# Nanobody variants against a chemotaxis protein from Rothia

Target, a chemotaxis protein from Rothia: MSNPVDSRQTVYGIPENIAYVHSEEFAKYSPTATYLANLANGELSVLQDSASIIWSIFEDPMSLQDAIDVLCEMYEQPIETMGPQIEGFIPELLSKGLLEAR

Starting nanobody, numbered sequentially along the chain: EVQLVESGGGVVQPGGSLRLSCAASGFTSVLGFMYWYRQAAGIERELIAYISTRRITSYVDSVKGRFTISRDNSENTMYLQMNSLRAEDTGLYYCARNAAGGPHVITPEEVEYHWGQGTLVTVSS

Folding the sequences together gives this model.
Amino acid sequence: MSNPVDSRQTVYGIPENIAYVHSEEFAKYSPTATYLANLANGELSVLQDSASIIWSIFEDPMSLQDAIDVLCEMYEQPIETMGPQIEGFIPELLSKGLLEAR
Amino acid sequence: EVQLVESGGGVVQPGGSLRLSCAASGFTSVLGFMYWYRQAAGIERELIAYISTRRITSYVDSVKGRFTISRDNSENTMYLQMNSLRAEDTGLYYCARNAAGGPHVITPEEVEYHWGQGTLVTVSS
């Protein structure tokens, strides 16, 4: 076992140094967005639409497989359609310090 | 190439109905949210409704109960059913989708949307 796809049992959570706010203003901003600040390095990030929803699942830490299952149920989409897109996003979140393995 | 094409606009009397369509092409992800904006003459474009990838909908108060947003099974066509139309609903209606083709981490400076050309709705008595 040596690649991220085979490691769907890894549990992820949100690092404590990430401050965030979800968009609440329908008329001013994207209705589904998360604005993030990494308090350790001052970097600012935005997650729009599905990126916000995928990241937010990990507010309660869970395995990647569980997250995929929950999201596929929410979207009523098969795992074959959504799984790869969700898995492809995880490395980006990890590299930006917005998600951590637990 | 990413494209958004609105249709279904026209002239109607107050109390009438119209159904707008937005056909999206060139997107590789089914995860995108879709938005309806409108712009009256001399006013900034305003967000009036959206539909998420979870098919959850949201509306600005002025259209709640009158407008219904929906999305077809392919996720590539969005509709806006507009009932009980009023003169203040007159304007150019745009559909929009974020410029990212899927979930990505972006900076505040990178926030960008694709827009259609718009479809004109005129409510006149």

All structures and binding effects here are computed, not measured.

## Design 1: Arg54→Ser

Arg54, in the binder's CDR2, lies against target Met74 and Tyr75. Changing it to serine leaves the predicted stability of the complex about the same.

Ser54 keeps only the Tyr75 contact, and binder Leu31 slips off target Gln85. New contacts with target Lys28 and Tyr29 may offset these losses. The starting nanobody remains the working design.

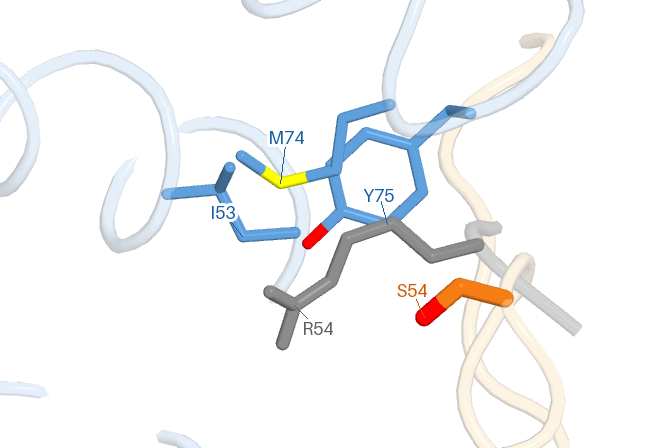
Arg54→Ser, with the old side chain in gray, the new one in orange, and target Ile53, Met74 and Tyr75 in blue. Throughout, dashed lines are the polar contacts of just the one model drawn; only those that persist from model to model count as bonds in the text.

## Design 2: Pro103→Val/Pro108→Met

In CDR3, Pro103 rests against target Ala51, Ile54 and Phe89, and Pro108 against the target strand at Leu44 and Val46. Modeling suggests that the binder loses a great deal of affinity with both replaced.

No reliable bound structure emerges. The rigid prolines may hold the loop in shape, but their separate roles cannot be told apart. Neither mutation is kept.

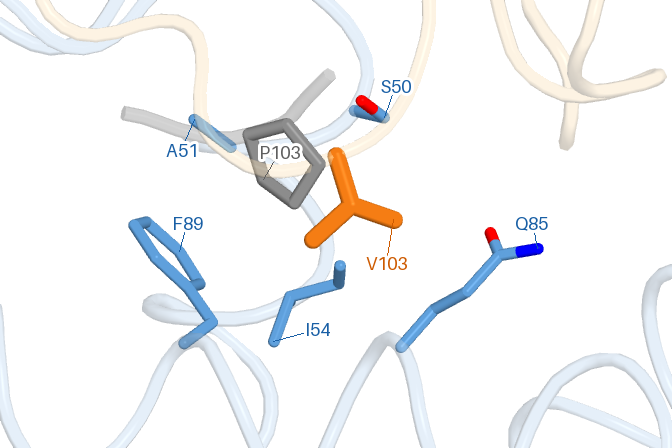
Pro103→Val among target Ser50, Ala51, Ile54, Gln85 and Phe89.

## Design 3: Thr53→Ser

Thr53 in CDR2 leans on target Tyr75. With serine here, the binder is predicted to bind better.

Ser53 only grazes target Met74 and Tyr75, so added contact does not explain the gain. Removing a methyl group may let CDR2 settle more easily against this helix end. This becomes the working design.

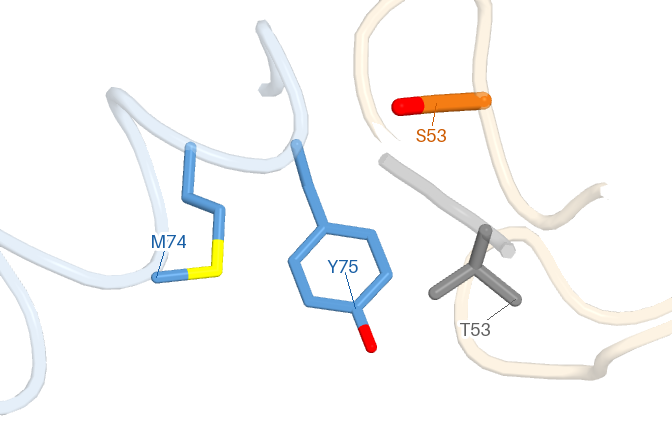
Thr53→Ser near target Met74 and Tyr75, with the old binder laid onto the new pose.

## Design 4: Ser52→Ile/Val105→Phe

Ser52 in CDR2 just reaches target Tyr75. Val105 in CDR3 sits among target Leu47, Phe89, Glu92, Lys96 and Leu98, its backbone hydrogen-bonded to Glu92. The pair of mutations is predicted to destabilize the complex.

Ile52 now presses on Tyr75, and Phe105 also reaches target Ser45 and Leu93. However, binder positions 104 and 105 both lose their hydrogen bonds to Glu92. The bulky ring may displace the loop, though Ile52 could share the blame. Both are dropped.

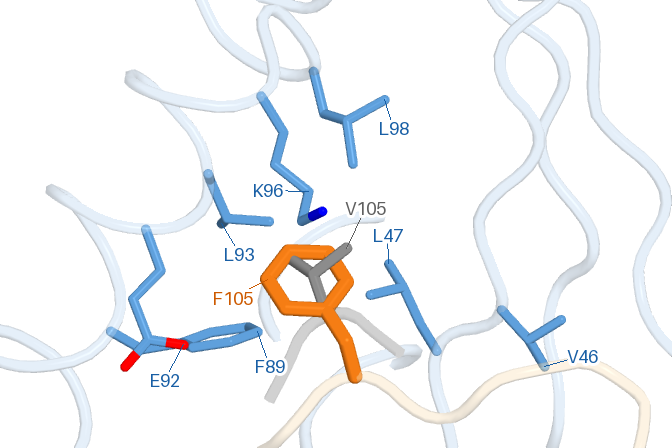
Val105→Phe among target Leu47, Phe89, Glu92, Leu93, Lys96 and Leu98.

## Design 5: Val111→Leu

Val111 in CDR3 contacts target Val46. Modeling suggests a loss of affinity with leucine.

Leu111 leaves Val46 for target Tyr35 and Gln48, while the binder's own Tyr35 loses its packing against target Asp49. The longer side chain probably fits poorly beside the strand. Valine stays.

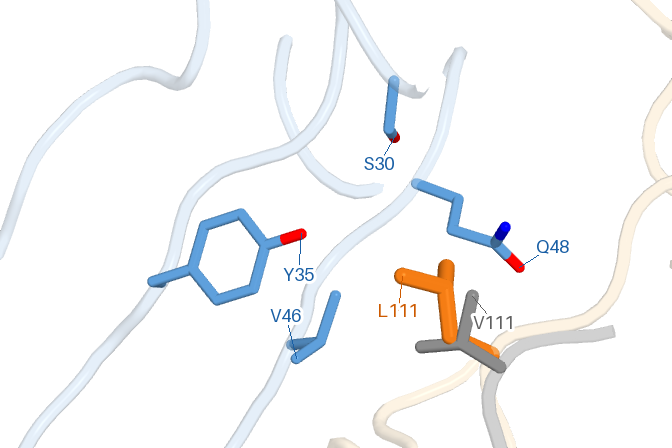
Val111→Leu with target Ser30, Tyr35, Val46 and Gln48.

## Design 6: Tyr35→Asp

Binder Tyr35, in CDR1, lies against target Pro31 and Asp49 and hydrogen-bonds to Thr32 and Asp49. With aspartate, predicted binding ends up far worse.

The binder can no longer be placed with confidence. The likely cause is the loss of the ring and its hydroxyl, compounded by a negative charge near Asp49. Tyrosine stays.

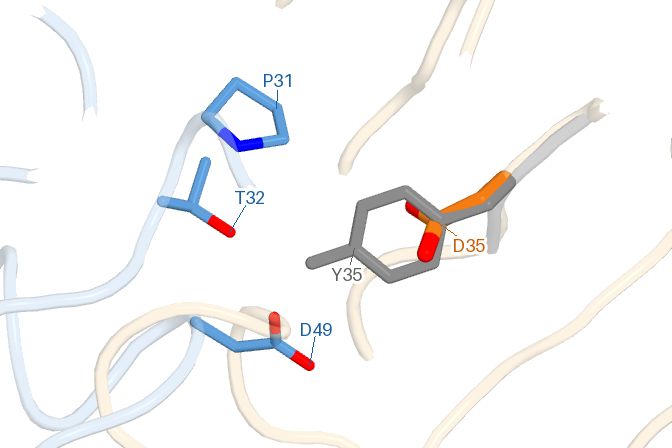
Tyr35→Asp laid onto the earlier design's pose, beside target Pro31, Thr32 and Asp49.

## Design 7: Leu31→Asn

Leu31 in CDR1 nestles among target Ser50, Tyr75, Met82 and Gln85. Asparagine destabilizes the modeled complex.

Asn31 makes no lasting contact, and CDR2 loses interactions with target Met74 and Glu76. A polar amide seems a poor substitute for leucine between the tyrosine ring and methionine. The mutation is dropped.

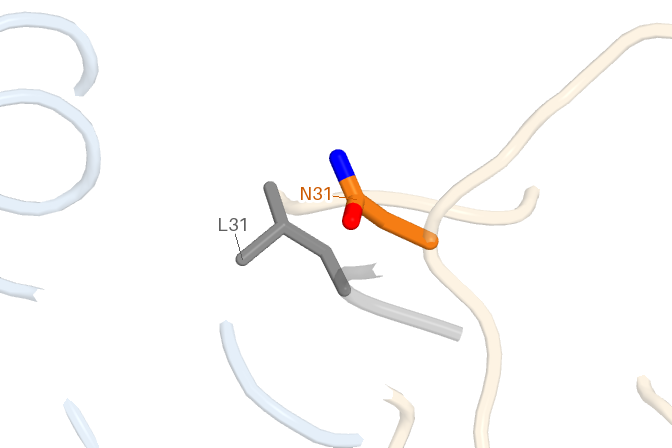
Leu31→Asn, with the old binder laid onto the new pose and no target residue close enough to draw.

## Design 8: Asn98→Arg/Val105→Tyr

In CDR3, Asn98 touches target Gln48 and hydrogen-bonds to Asp49, while Val105 occupies the pocket lined by target Leu47, Phe89 and Leu98. Modeling suggests a large loss of affinity for the double mutation.

There is no trustworthy pose from which to read contacts. Either larger side chain could crowd the interface, and this design does not separate them. Neither is carried forward.

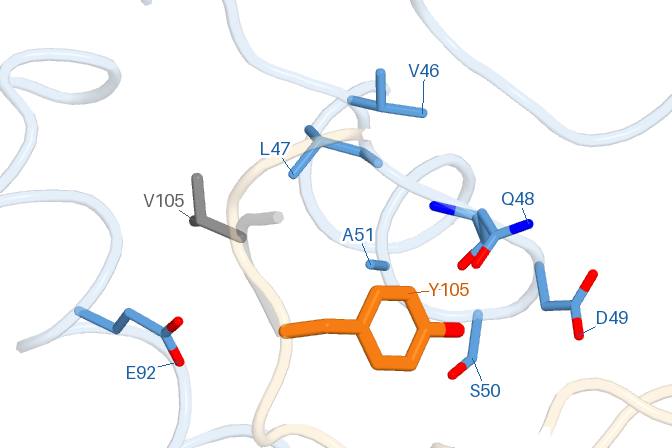
Val105→Tyr laid onto the earlier design's pose, with target Val46 through Ala51 and Glu92.

## Design 9: Val105→Tyr

Binder Val105, in its pocket beside target Phe89 and Glu92, now changes alone. The binder is again predicted to bind far worse.

Its placement remains uncertain. Tyr105 is thus enough to cause a large loss, which leaves the effect of Arg98 unknown. Together with the Phe105 design, this suggests that the pocket has too little room for an aromatic ring. Valine stays.

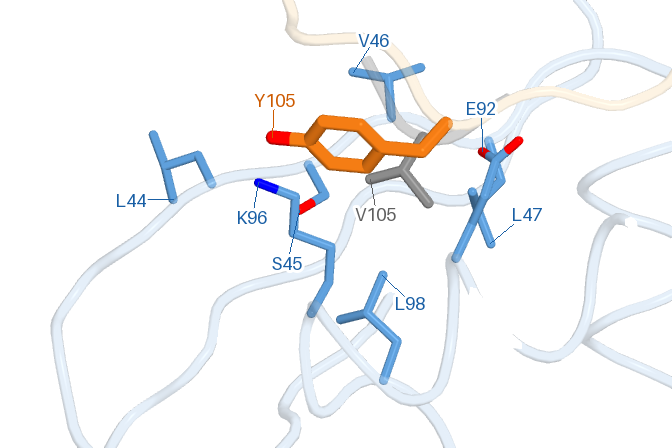
Val105→Tyr with target Leu44 through Leu47, Glu92, Lys96 and Leu98.

## Design 10: Val30→Pro/Ile106→Thr

Val30 in CDR1 skims target Tyr75, Gln77, Thr81 and Gln85. Ile106 in CDR3 pairs backbone to backbone with target Val46 and lies across Val46 and Gln48. The computed outcome is a less stable complex.

Thr106 keeps both interactions with Val46 but loses Gln48, and Pro30 brushes only Gln77 and Gln85. Less nonpolar cover on the strand, a constrained CDR1, or both may be responsible. The working design is unchanged.

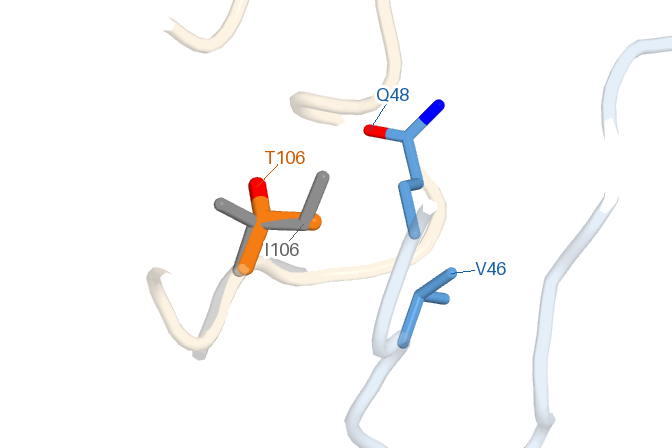
Ile106→Thr beside target Val46 and Gln48.

## Design 11: Val111→Phe

Binder Val111, which rests on target Val46, is exchanged for an aromatic residue. Modeling suggests that the binder loses affinity.

Phe111 keeps Val46 and adds target Gln48, so the contacts alone do not explain the loss. Since leucine also fares worse, the site appears to prefer a compact side chain. Valine is retained.

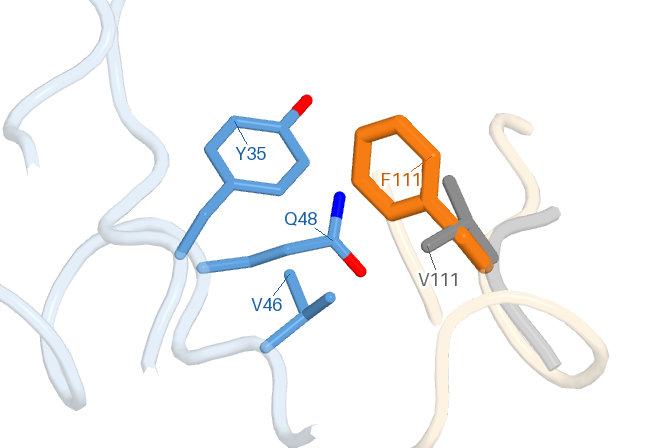
Val111→Phe with target Tyr35, Val46 and Gln48.

## Design 12: Arg55→Asn

Arg55 in CDR2 forms a salt bridge with target Glu76 and a hydrogen bond to the backbone of Glu73. With asparagine, the binder is expected to bind worse.

Asn55 holds no steady contact, and binder Leu31 and Ile56 lose target Gln85 and Met74, respectively. Asparagine probably lacks the reach and positive charge that suit this acidic patch. Arginine stays.

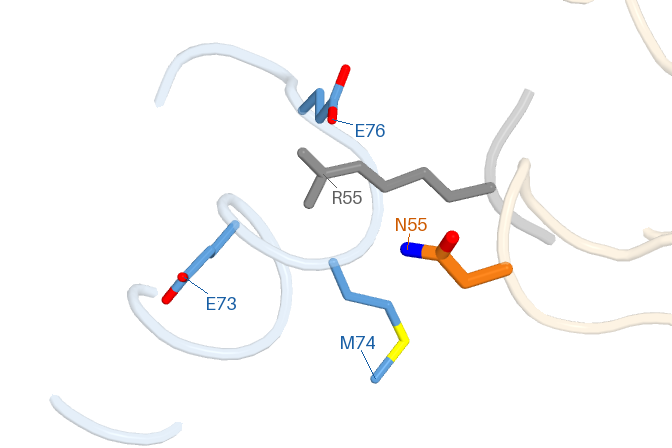
Arg55→Asn near target Glu73, Met74 and Glu76.

## Design 13: Thr107→Trp

Thr107 in CDR3 makes only glancing contact with target Leu44 and Val46. Tryptophan is predicted to destabilize the complex.

The large ring touches those residues just as lightly, while binder Val111 shifts from target Val46 to Gln48. The bulk may disturb the loop without adding useful packing. The mutation is dropped.

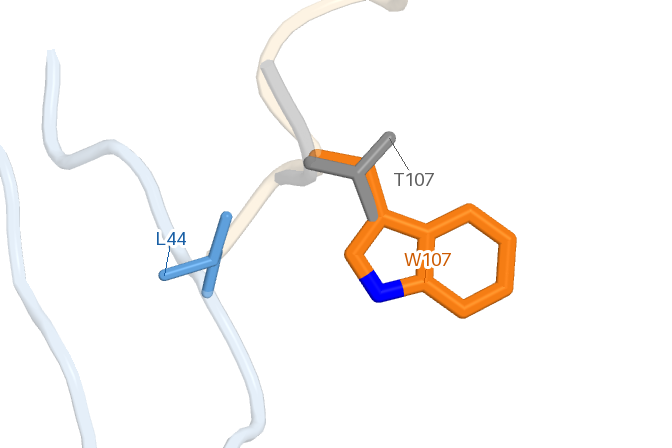
Thr107→Trp beside target Leu44.

## Design 14: His104→Gly

His104 in CDR3 hydrogen-bonds to target Glu92. On mutation to glycine, modeled affinity falls.

Gly104 loses that bond and makes only faint contacts. Binder Arg55 and Asn98 also lose packing against target Glu76 and Gln48, respectively. The missing bond and a more flexible loop are both plausible causes. Histidine stays.

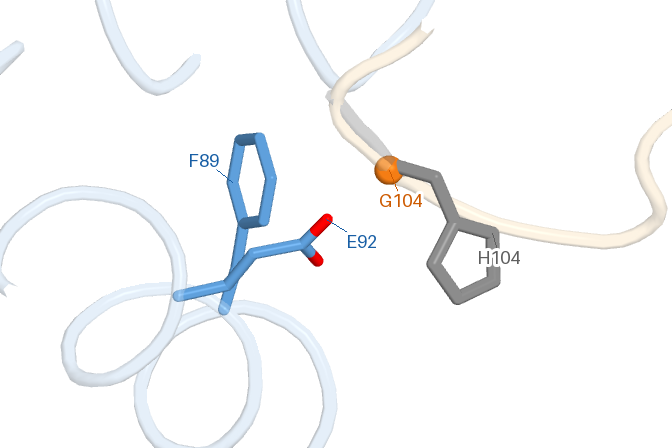
His104→Gly with target Phe89 and Glu92.

## Design 15: Asn98→Ala/Gly101→Asp

In CDR3, Asn98 contacts target Gln48 and Asp49, hydrogen-bonding to the latter, while Gly101 has no consistent partner. With both mutations, predicted binding ends up better.

Ala98 gives up the hydrogen bond and only brushes those residues, and Asp101 finds no steady contact. In CDR2, Ser53 gains a hydrogen bond to the backbone of target Met74, and Arg54 meets target Glu76. The benefit may be indirect, through loop shape or seating, and cannot be assigned to either mutation. Both enter the working design.

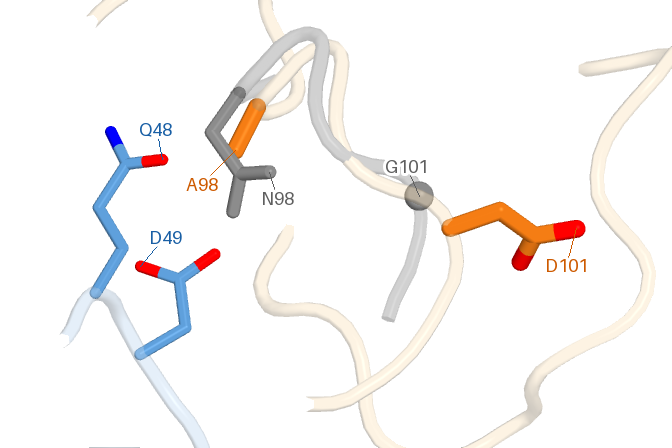
Asn98→Ala/Gly101→Asp with target Gln48 and Asp49.

## Design 16: Ala100→Val

Ala100 in CDR3 has no lasting contact with the target. Valine stabilizes the predicted complex.

Val100 just reaches target Gln48. Binder Tyr50 trades packing against target Thr32 for a hydrogen bond, framework Leu47 and Val60 meet target Ser30 and Tyr29, and binder Arg54 leaves target Glu76. A small shift in seating may matter more than the valine's own contact. The mutation is carried forward.

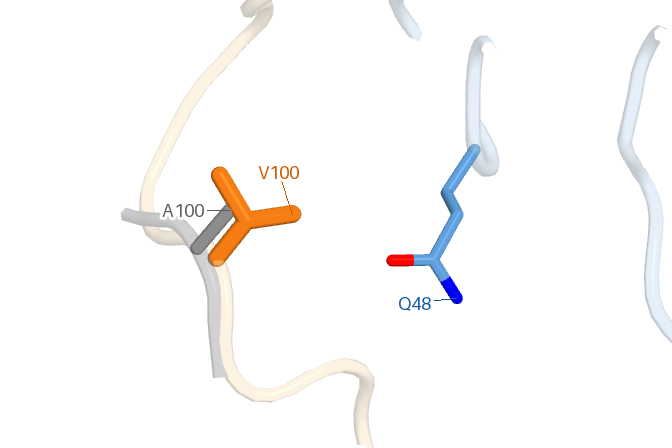
Ala100→Val beside target Gln48.

## Design 17: Ser52→Ala

Ser52 in CDR2 lightly touches target Tyr75. Modeling suggests that the binder gains affinity with alanine.

Ala52 touches Tyr75 just as lightly, but binder Arg54 regains target Glu76, and Arg55 forms a salt bridge with target Glu73. Losing the hydroxyl may help CDR2 present its arginines to the acidic patch. Ala52 joins the working design.

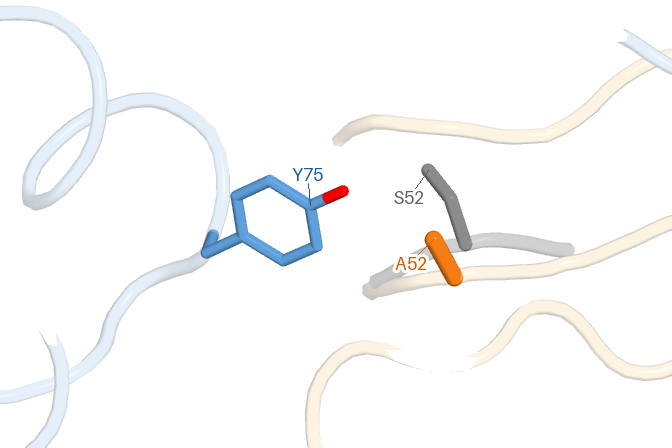
Ser52→Ala beside target Tyr75.

## Ser52→Ala/Thr53→Ser/Asn98→Ala/Ala100→Val/Gly101→Asp

Design 17, carrying these five mutations, ranks best overall. It is predicted to bind far better than the starting nanobody, and its interface is modeled with confidence.

Final sequence: EVQLVESGGGVVQPGGSLRLSCAASGFTSVLGFMYWYRQAAGIERELIAYIASRRITSYVDSVKGRFTISRDNSENTMYLQMNSLRAEDTGLYYCARAAVDGPHVITPEEVEYHWGQGTLVTVSS

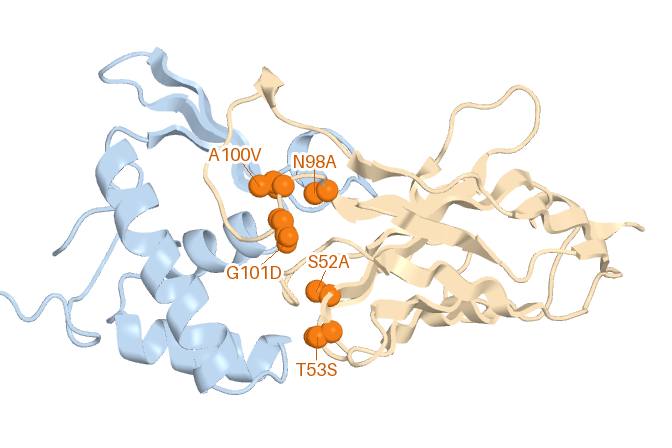
The final complex, with the target in pale blue, the binder in pale orange, and side chains that differ from the start as orange spheres.

## What this target wants from a binder

In CDR3, the predictions favor compact nonpolar side chains: Val105 in the pocket formed by target Leu47, Phe89 and Leu98, and Val111 on target Val46. His104 adds a hydrogen bond to target Glu92. Pro103, Ile106 and Pro108 also line this surface, though each is changed only alongside another mutation.

In CDR1, they favor a hydrophobic Leu31 near target Tyr75 and Met82, and Tyr35 for packing and hydrogen bonding around target Pro31, Thr32 and Asp49. In CDR2, they favor the long, positive Arg55 facing target Glu73 and Glu76, with small residues at 52 and 53. Binder position 54 tolerates serine, at least in the starting design.

The predicted gains come from modest changes beside these anchors: Ala52, Ser53, Val100, and Ala98 together with Asp101. The predictions disfavor aromatic rings at binder positions 105 and 107, larger side chains at 111, a polar residue at 31, an acid at 35, and removing the polar interactions made by 55 or 104.